The target is a bacterial 2Fe-2S ferredoxin, a small iron-sulfur protein.

Target sequence: MSDAPEMAPYARHVFLCTGAYCDPLGKAKRLYHLLGQCLGELGEYDNPERVKRGLTPCLGVCYNGPLLVVYPEGIWYHSVDEALLWRIVEEHLRGGQPVEEYVFHRLCSREVCKEE

Starting nanobody: QVQLQESGGGLVQAGGSLRLSCAASERLSSIFLVGWFRQGPGKEREFAAAIYLHSGSTYYADSVKGRFTISRDNDKNTVYLQMNSLKPDDTAVYYCAAIDLLRGGRRNDPEDYDYWGQGTQVTVSS

Structure prediction before any mutation:
Amino acid sequence: MSDAPEMAPYARHVFLCTGAYCDPLGKAKRLYHLLGQCLGELGEYDNPERVKRGLTPCLGVCYNGPLLVVYPEGIWYHSVDEALLWRIVEEHLRGGQPVEEYVFHRLCSREVCKEE
Amino acid sequence: QVQLQESGGGLVQAGGSLRLSCAASERLSSIFLVGWFRQGPGKEREFAAAIYLHSGSTYYADSVKGRFTISRDNDKNTVYLQMNSLKPDDTAVYYCAAIDLLRGGRRNDPEDYDYWGQGTQVTVSS
């Protein structure tokens, strides 16, 4: 008997860090709920372009938070507040164009990401 | 369905200014993004400027940055393009275009825009 979960196709996963050093005032939980509102239809289970969201413990980079990471692109944002969250949703998640002035890391280079 | 109407084009001397208007048939709060594109003689339509209508963030093509300013007036359902320090190379038909709130899309790709105005001619004489 299989109890494996099922998962529909989706496009992206966004993570907000709740670590004590990067979010000492607990802002990430409020931003997480706001992100759900900002996503609207983009967050709905039956949308093939769905953006999932999550809270996570420390991601190993614990300063200038709250931090937000977008996968699969591997794009890391710092200093996330309510205004930046709306820009990330509009420009990056809906428009495919990262908010560059707040990006501090990109996980993948062209050579590393190519098939062997 | 969003209908867009441009106005404010005309003939102006180099170094002059014009303000283009793009009046929308619906409230701006129902629009995701408004962009201005232009098409010069014998050229392809190119991105000039865009404004995200929730956040108010603005973007400009390098060729117009510092000279053009996009803005909005929510009460009048209108987006503006203030064009300063105009050059003969700015001569083009200027189009406003919109992406519906529910769709999203790339700001600088004309193929992502759902609704287009008819265009307004801007001619800059030397």

The site is a helical patch bearing target Trp86, Arg87, Glu90, Glu91 and Arg94, followed by Gln97 in a loop. Residues not marked as the target's are the binder's, numbered sequentially rather than by an antibody scheme. All structures and outcomes are computed: prediction, not experiment, decides each comparison.

## Design 1

Q: How should p.His54Val, p.Ser57Ala and p.Arg106Asp together rank against the starting nanobody?

A: Far below it in predicted binding, with no reliable pose. His54 originally rests against target Trp86, and Arg106 against target Gln97. Alanine lacks the hydroxyl with which Ser57 hydrogen-bonds target Arg87 and Glu91, one plausible cost.

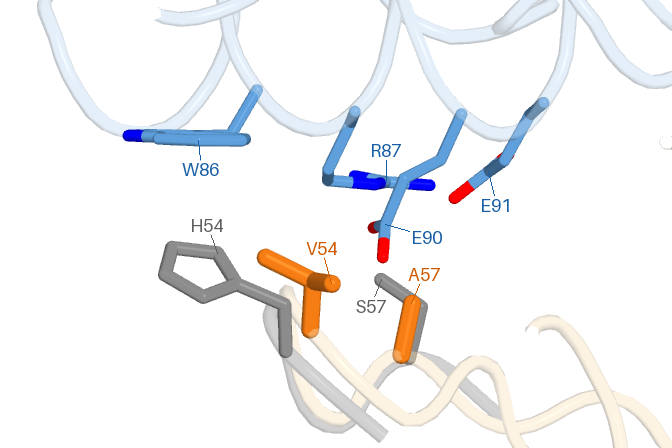
Substitutions p.His54Val and p.Ser57Ala (old side chains gray, new orange) with target Trp86, Arg87, Glu90 and Glu91 (blue). These views use one predicted model apiece and draw its polar contacts as dashes; the text goes by what most predictions agree on, which may be fewer bonds.

## Design 2

Q: How does combining p.Tyr52Arg, p.Gly104Leu and p.Arg107Gly fare against the best design so far?

A: Far worse in prediction, and its placement is uncertain. The substitutions remove Tyr52's ring from target Glu90 and Glu91, and Arg107's side chain from target Gln97; either loss could matter. Gly104 only grazes target Arg94.

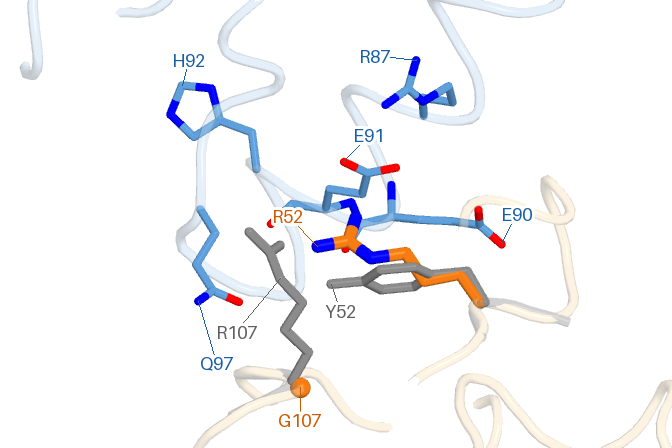
Substitutions p.Tyr52Arg and p.Arg107Gly, overlaid on the earlier pose, with target Glu90, Glu91 and Gln97.

## Design 3

Q: With p.His54Ile, p.Leu101His and p.Arg107Tyr, would the binder hold on more firmly?

A: No, much less firmly, the prediction suggests, and no dependable pose emerges. Leu101 has little contact to lose, but isoleucine may suit target Trp86 less than histidine, and tyrosine may miss Arg107's hydrogen bonds to target Gln97.

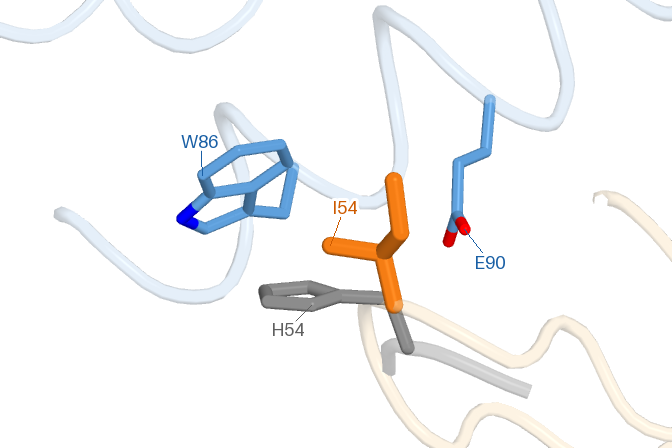
Substitution p.His54Ile with target Trp86 and Glu90.

## Design 4

Q: Is combining p.Leu102Lys, p.Gly104Glu and p.Gly105Gln an improvement?

A: No, it is a large predicted step backward, without a settled pose. Leu102 and Gly104 only skim the target, whereas Gly105 hydrogen-bonds target Arg94, backbone to backbone. Replacing flexible glycines may disturb that CDR3 turn.

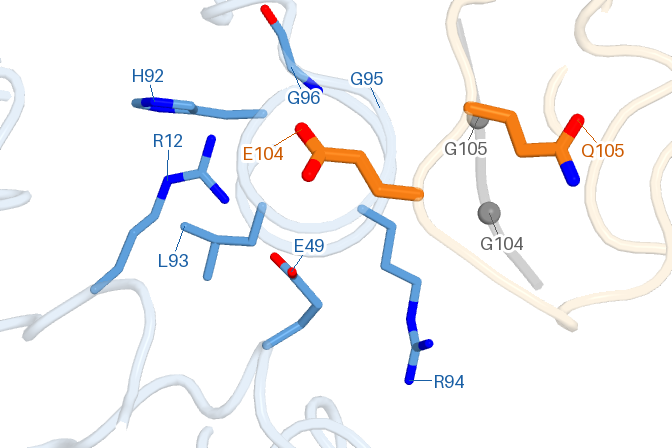
Substitutions p.Gly104Glu and p.Gly105Gln, overlaid on the earlier pose, with target Leu93, Arg94 and Gly95.

## Design 5

Q: Where do p.Tyr52His, p.Gly105Asp and p.Arg107His together rank?

A: Far below the starting nanobody in prediction, with no trustworthy pose. Histidine may be too short to reach target Glu90 and Glu91 as Tyr52 does, or target Gln97 as Arg107 does. Aspartate could also strain Gly105's backbone bond.

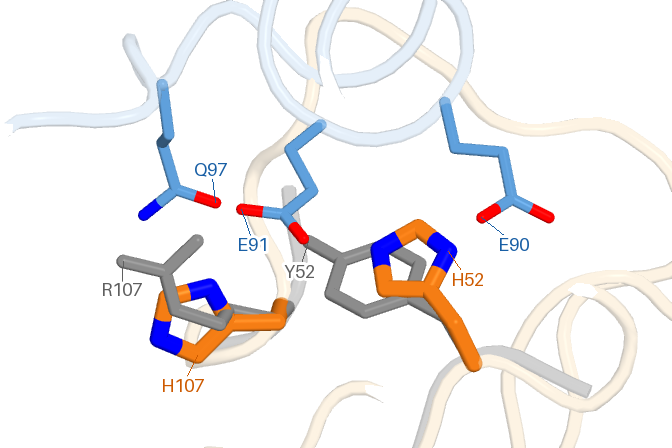
Substitutions p.Arg107His and p.Tyr52His, overlaid on the earlier pose, with target Glu90, Glu91 and Gln97.

## Design 6

Q: How does p.Tyr59Asp with p.Arg106Tyr fare?

A: Far worse, with an unresolved predicted pose. Tyr59 hydrogen-bonds target Arg87 and Glu91 and leans on the latter; aspartate is shorter and might repel that glutamate. Arg106's contact with target Gln97 is also at stake.

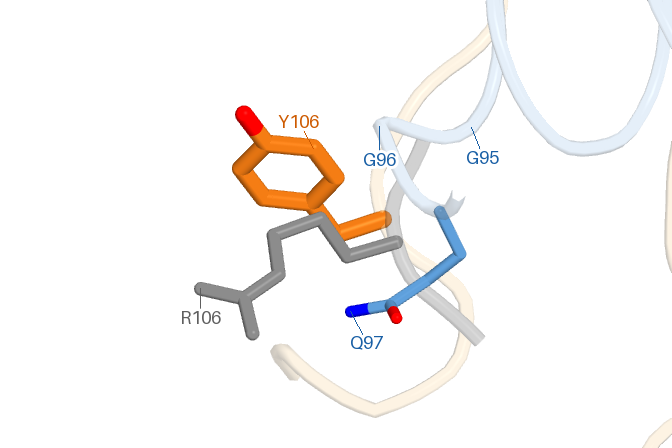
Substitution p.Arg106Tyr with target Gly95, Gly96 and Gln97.

## Design 7

Q: Would p.Gly104Asp with p.Arg106Ser give a firmer hold?

A: No, a much weaker predicted one, with no reliable placement. Serine offers less surface than Arg106 to target Gln97. Gly104's faint touch on target Arg94 explains little, though its flexibility may matter.

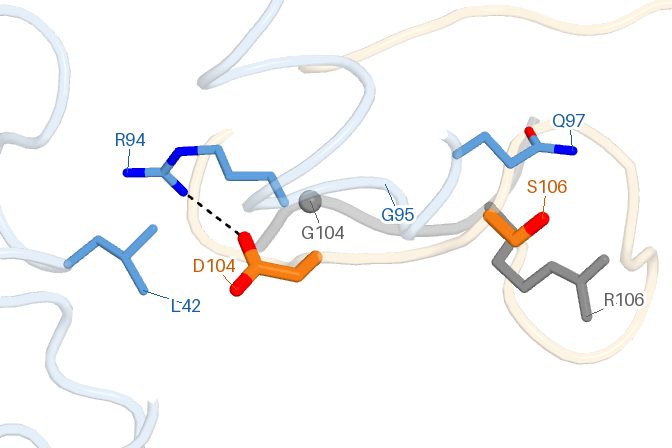
Substitutions p.Arg106Ser and p.Gly104Asp with target Arg94, Gly95 and Gln97.

## Design 8

Q: Is p.His54Arg with p.Ser55Asn an improvement?

A: Yes, a predicted improvement, and both carry forward. Arg54 keeps histidine's contact with target Trp86 and adds target Glu90, whose negative charge plausibly suits it. Asn55 loses serine's backbone hydrogen bond to that glutamate, keeps another bond to it, and gains packing against target Arg87. Tyr52 no longer rests on target Glu90. Neither substitution can be credited alone.

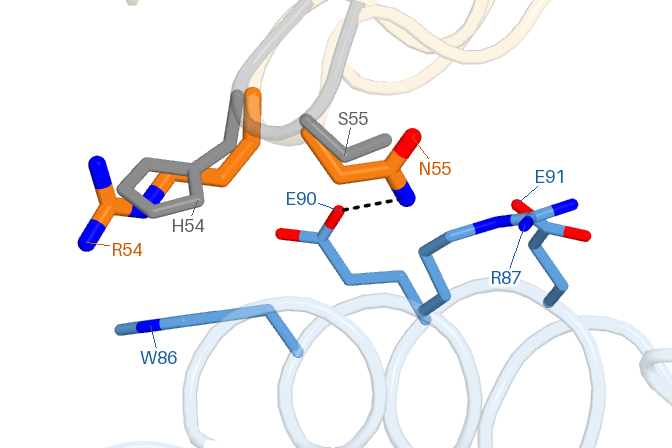
Substitutions p.Ser55Asn and p.His54Arg with target Trp86, Arg87, Glu90 and Glu91.

## Design 9

Q: How should p.Phe32Tyr with p.Tyr59Arg rank against the best design so far?

A: Far below it in prediction, lacking a dependable pose. Tyrosine adds a hydroxyl where Phe32 lies against target Glu90 and Arg94. Arginine may fail to reproduce Tyr59's bridge between target Glu91 and the positively charged Arg87.

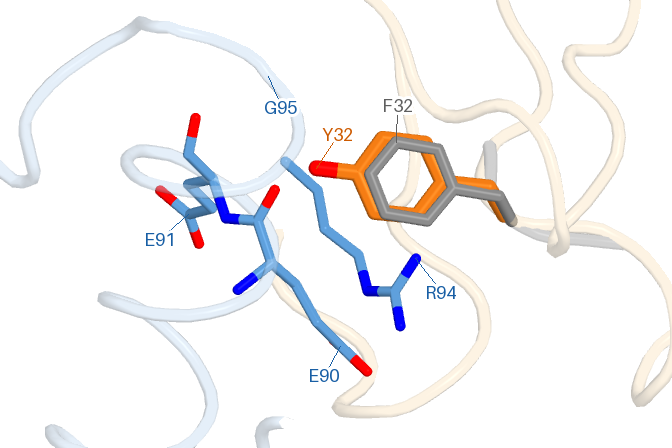
Substitution p.Phe32Tyr, overlaid on the earlier pose, with target Glu90, Glu91 and Arg94.

## Design 10

Q: How does combining p.Tyr52Asn, p.Ser57Asp and p.Tyr59Lys fare?

A: Far worse than design 8 in prediction, with uncertain placement. All three original residues contact target Glu91, and Ser57 and Tyr59 also bond target Arg87. Hydroxyls both donate and accept hydrogen bonds, so they may suit this oppositely charged pair better than charged replacements do.

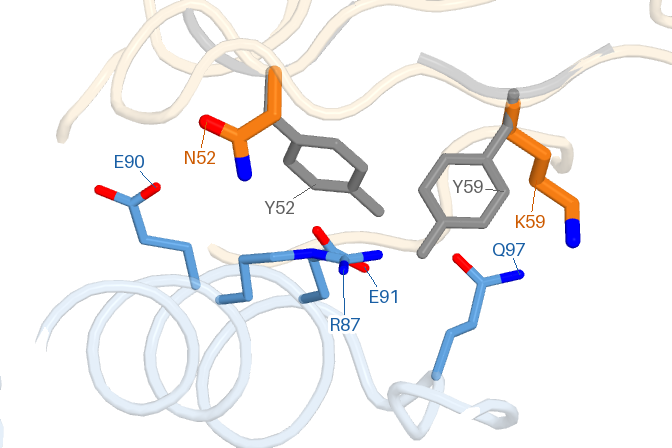
Substitutions p.Tyr59Lys and p.Tyr52Asn, overlaid on the earlier pose, with target Arg87, Glu90 and Glu91.

## Design 11

Q: Would p.Asn55Thr, p.Arg106Asn and p.Glu111Ser give a firmer hold?

A: Yes, a firmer predicted hold, and all three are kept. Thr55 gives up the hydrogen bond to target Glu90 but packs against target Trp86 as well as Arg87, perhaps helped by its methyl group. Asn106 still rests on target Gln97 and adds a hydrogen bond to it. Position 111 has no stable target contact before or after. Individual contributions remain unresolved.

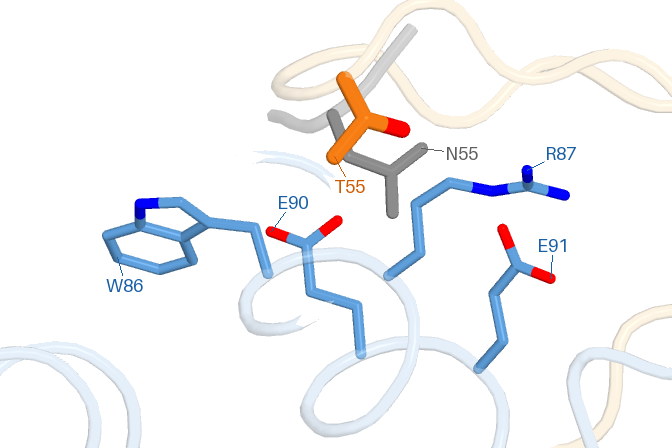
Substitution p.Asn55Thr with target Trp86, Arg87, Glu90 and Glu91.

## Design 12

Q: Is p.Gly105Phe with p.Arg107Phe an improvement on design 11?

A: No, it is a large predicted step backward, without a credible pose. Gly105 and Arg107 make backbone hydrogen bonds to target Arg94 and Gln97, respectively. Bulky rings may prevent such a close approach.

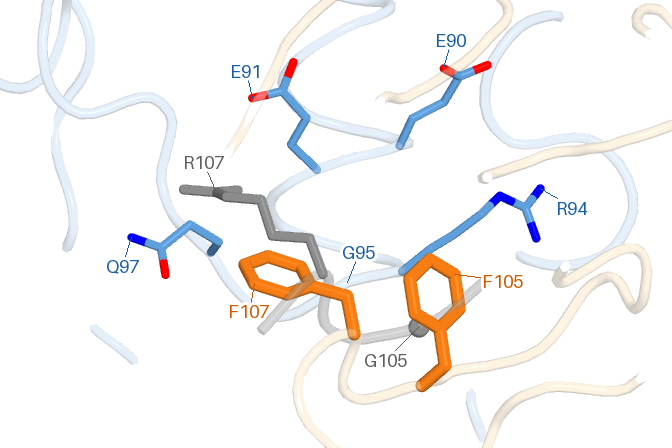
Substitutions p.Gly105Phe and p.Arg107Phe with target Arg94, Gly95 and Gln97.

## Design 13

Q: Where do p.Tyr52Val, p.Ser57Asn and p.Asn108Gln together rank?

A: Far below design 11 in prediction, with no settled pose. Valine removes the ring resting on target Glu91. The other replacements stay polar but are longer, possibly misaligning Ser57's bonds to target Arg87 and Glu91, and Asn108's to target Gln97.

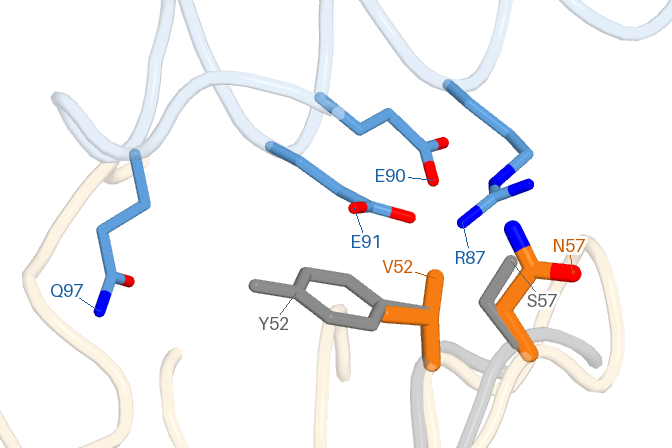
Substitutions p.Ser57Asn and p.Tyr52Val, overlaid on the earlier pose, with target Arg87, Glu90 and Glu91.

## Design 14

Q: How does combining p.Tyr59Val, p.Gly105Glu and p.Asn106Ala fare?

A: Far worse, and its predicted pose is unreliable. Valine and alanine side chains cannot hydrogen-bond as Tyr59 does to target Arg87 and Glu91, or Asn106 to target Gln97. Glutamate may also distort Gly105's backbone pairing with target Arg94.

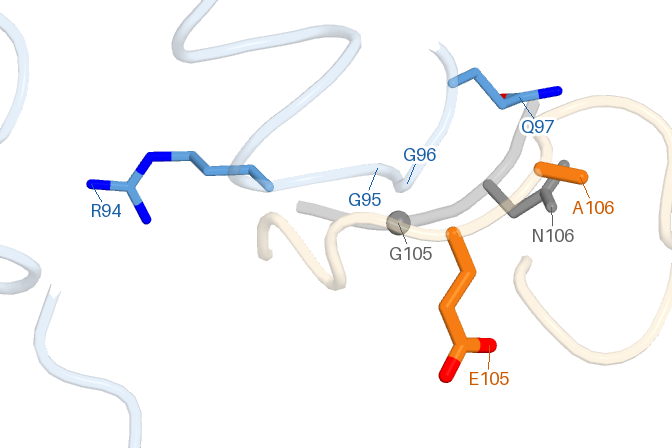
Substitutions p.Gly105Glu and p.Asn106Ala, overlaid on the earlier pose, with target Arg94, Gly95 and Gln97.

## Design 15

Q: Would p.Arg54Tyr, p.Ser57Thr and p.Gly104Arg give a firmer hold?

A: No, a much weaker predicted one, with doubtful placement. Arg54 now forms a salt bridge with target Glu90, which tyrosine cannot. Threonine keeps Ser57's hydroxyl but adds bulk, and arginine might crowd Gly104's spot beside target Arg94.

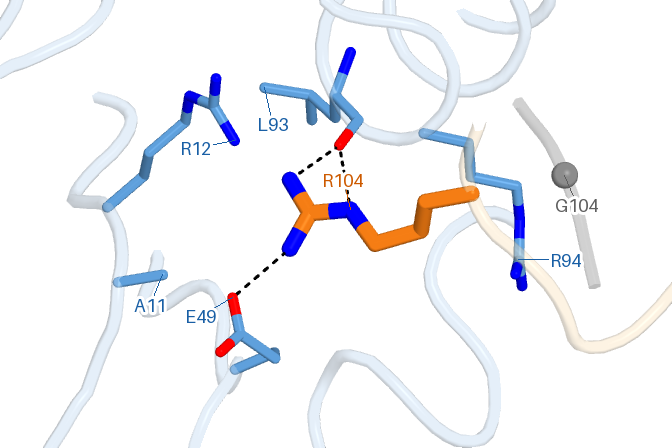
Substitution p.Gly104Arg with target Arg12, Glu49, Leu93 and Arg94.

## Design 16

Q: Is combining p.Ser30Ile, p.Leu102Arg and p.Asn106Arg an improvement?

A: Yes, a predicted improvement on design 11, and all three stay. Where Leu102 only brushes target Arg94, Arg102 bonds it through the backbone and packs against target Leu42. Ile30 just reaches target Glu90, whereas serine has no lasting contact. Arg106 keeps the packing on target Gln97 but loses the hydrogen bond.

Elsewhere, Ile31 meets target Leu42, Arg54 adds a salt bridge to target Glu41, and Tyr52 regains target Glu90, while Phe32 leaves target Glu90 and Arg94. The broader footprint may explain the gain, though no substitution is isolated.

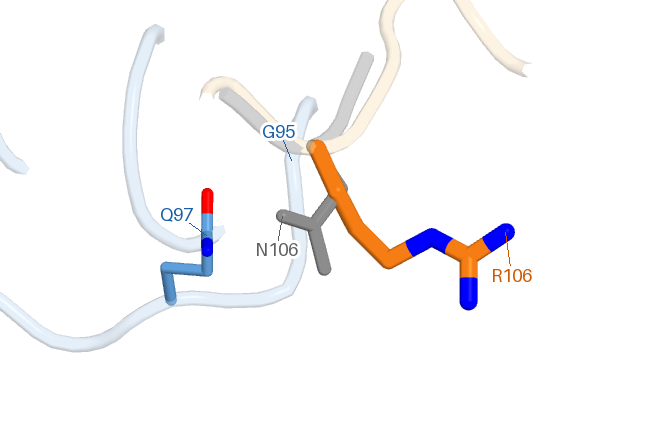
Substitution p.Asn106Arg with target Gly95 and Gln97.

## What the predictions favor

Design 16 is the overall best, with a confidently modelled interface and far better predicted binding than the start. It carries p.Ser30Ile, p.His54Arg, p.Ser55Thr, p.Leu102Arg and p.Glu111Ser.

Final sequence: QVQLQESGGGLVQAGGSLRLSCAASERLSIIFLVGWFRQGPGKEREFAAAIYLRTGSTYYADSVKGRFTISRDNDKNTVYLQMNSLKPDDTAVYYCAAIDLRRGGRRNDPSDYDYWGQGTQVTVSS

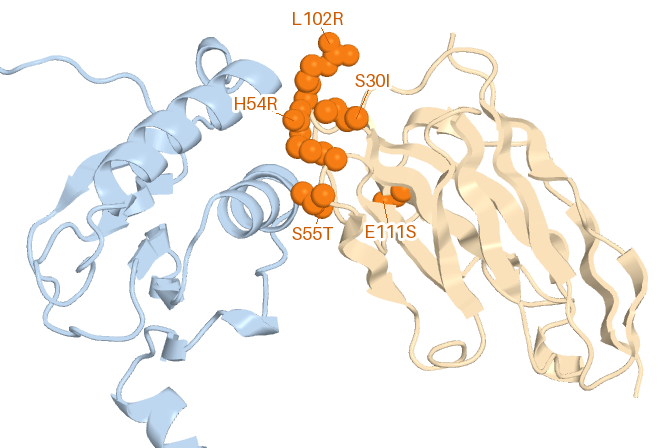
The whole final complex, target pale blue and binder pale orange, with side chains differing from the start as orange spheres.

In CDR2, the predictions favor hydroxyls at Ser57 and Tyr59 for target Arg87 and Glu91, and Tyr52's ring against target Glu90 and Glu91. Long, positive Arg54 pairs with target Glu41 and Glu90, while compact Thr55 fits against target Trp86 and Arg87.

In CDR3, they favor backbone bonds from Leu101, Arg102 and Gly105 to target Arg94. Target Gln97 takes polar partners: Arg107, Asn108 and either arginine or asparagine at 106. Arg107 also forms a salt bridge with target Glu91, and Arg102 joins CDR1's Ile31 against target Leu42.

Avoid replacing Tyr52, Ser57, Tyr59, Gly104, Gly105 or Arg107. Every design that does so has far worse predicted binding, although each changes several residues, so no single substitution can be blamed.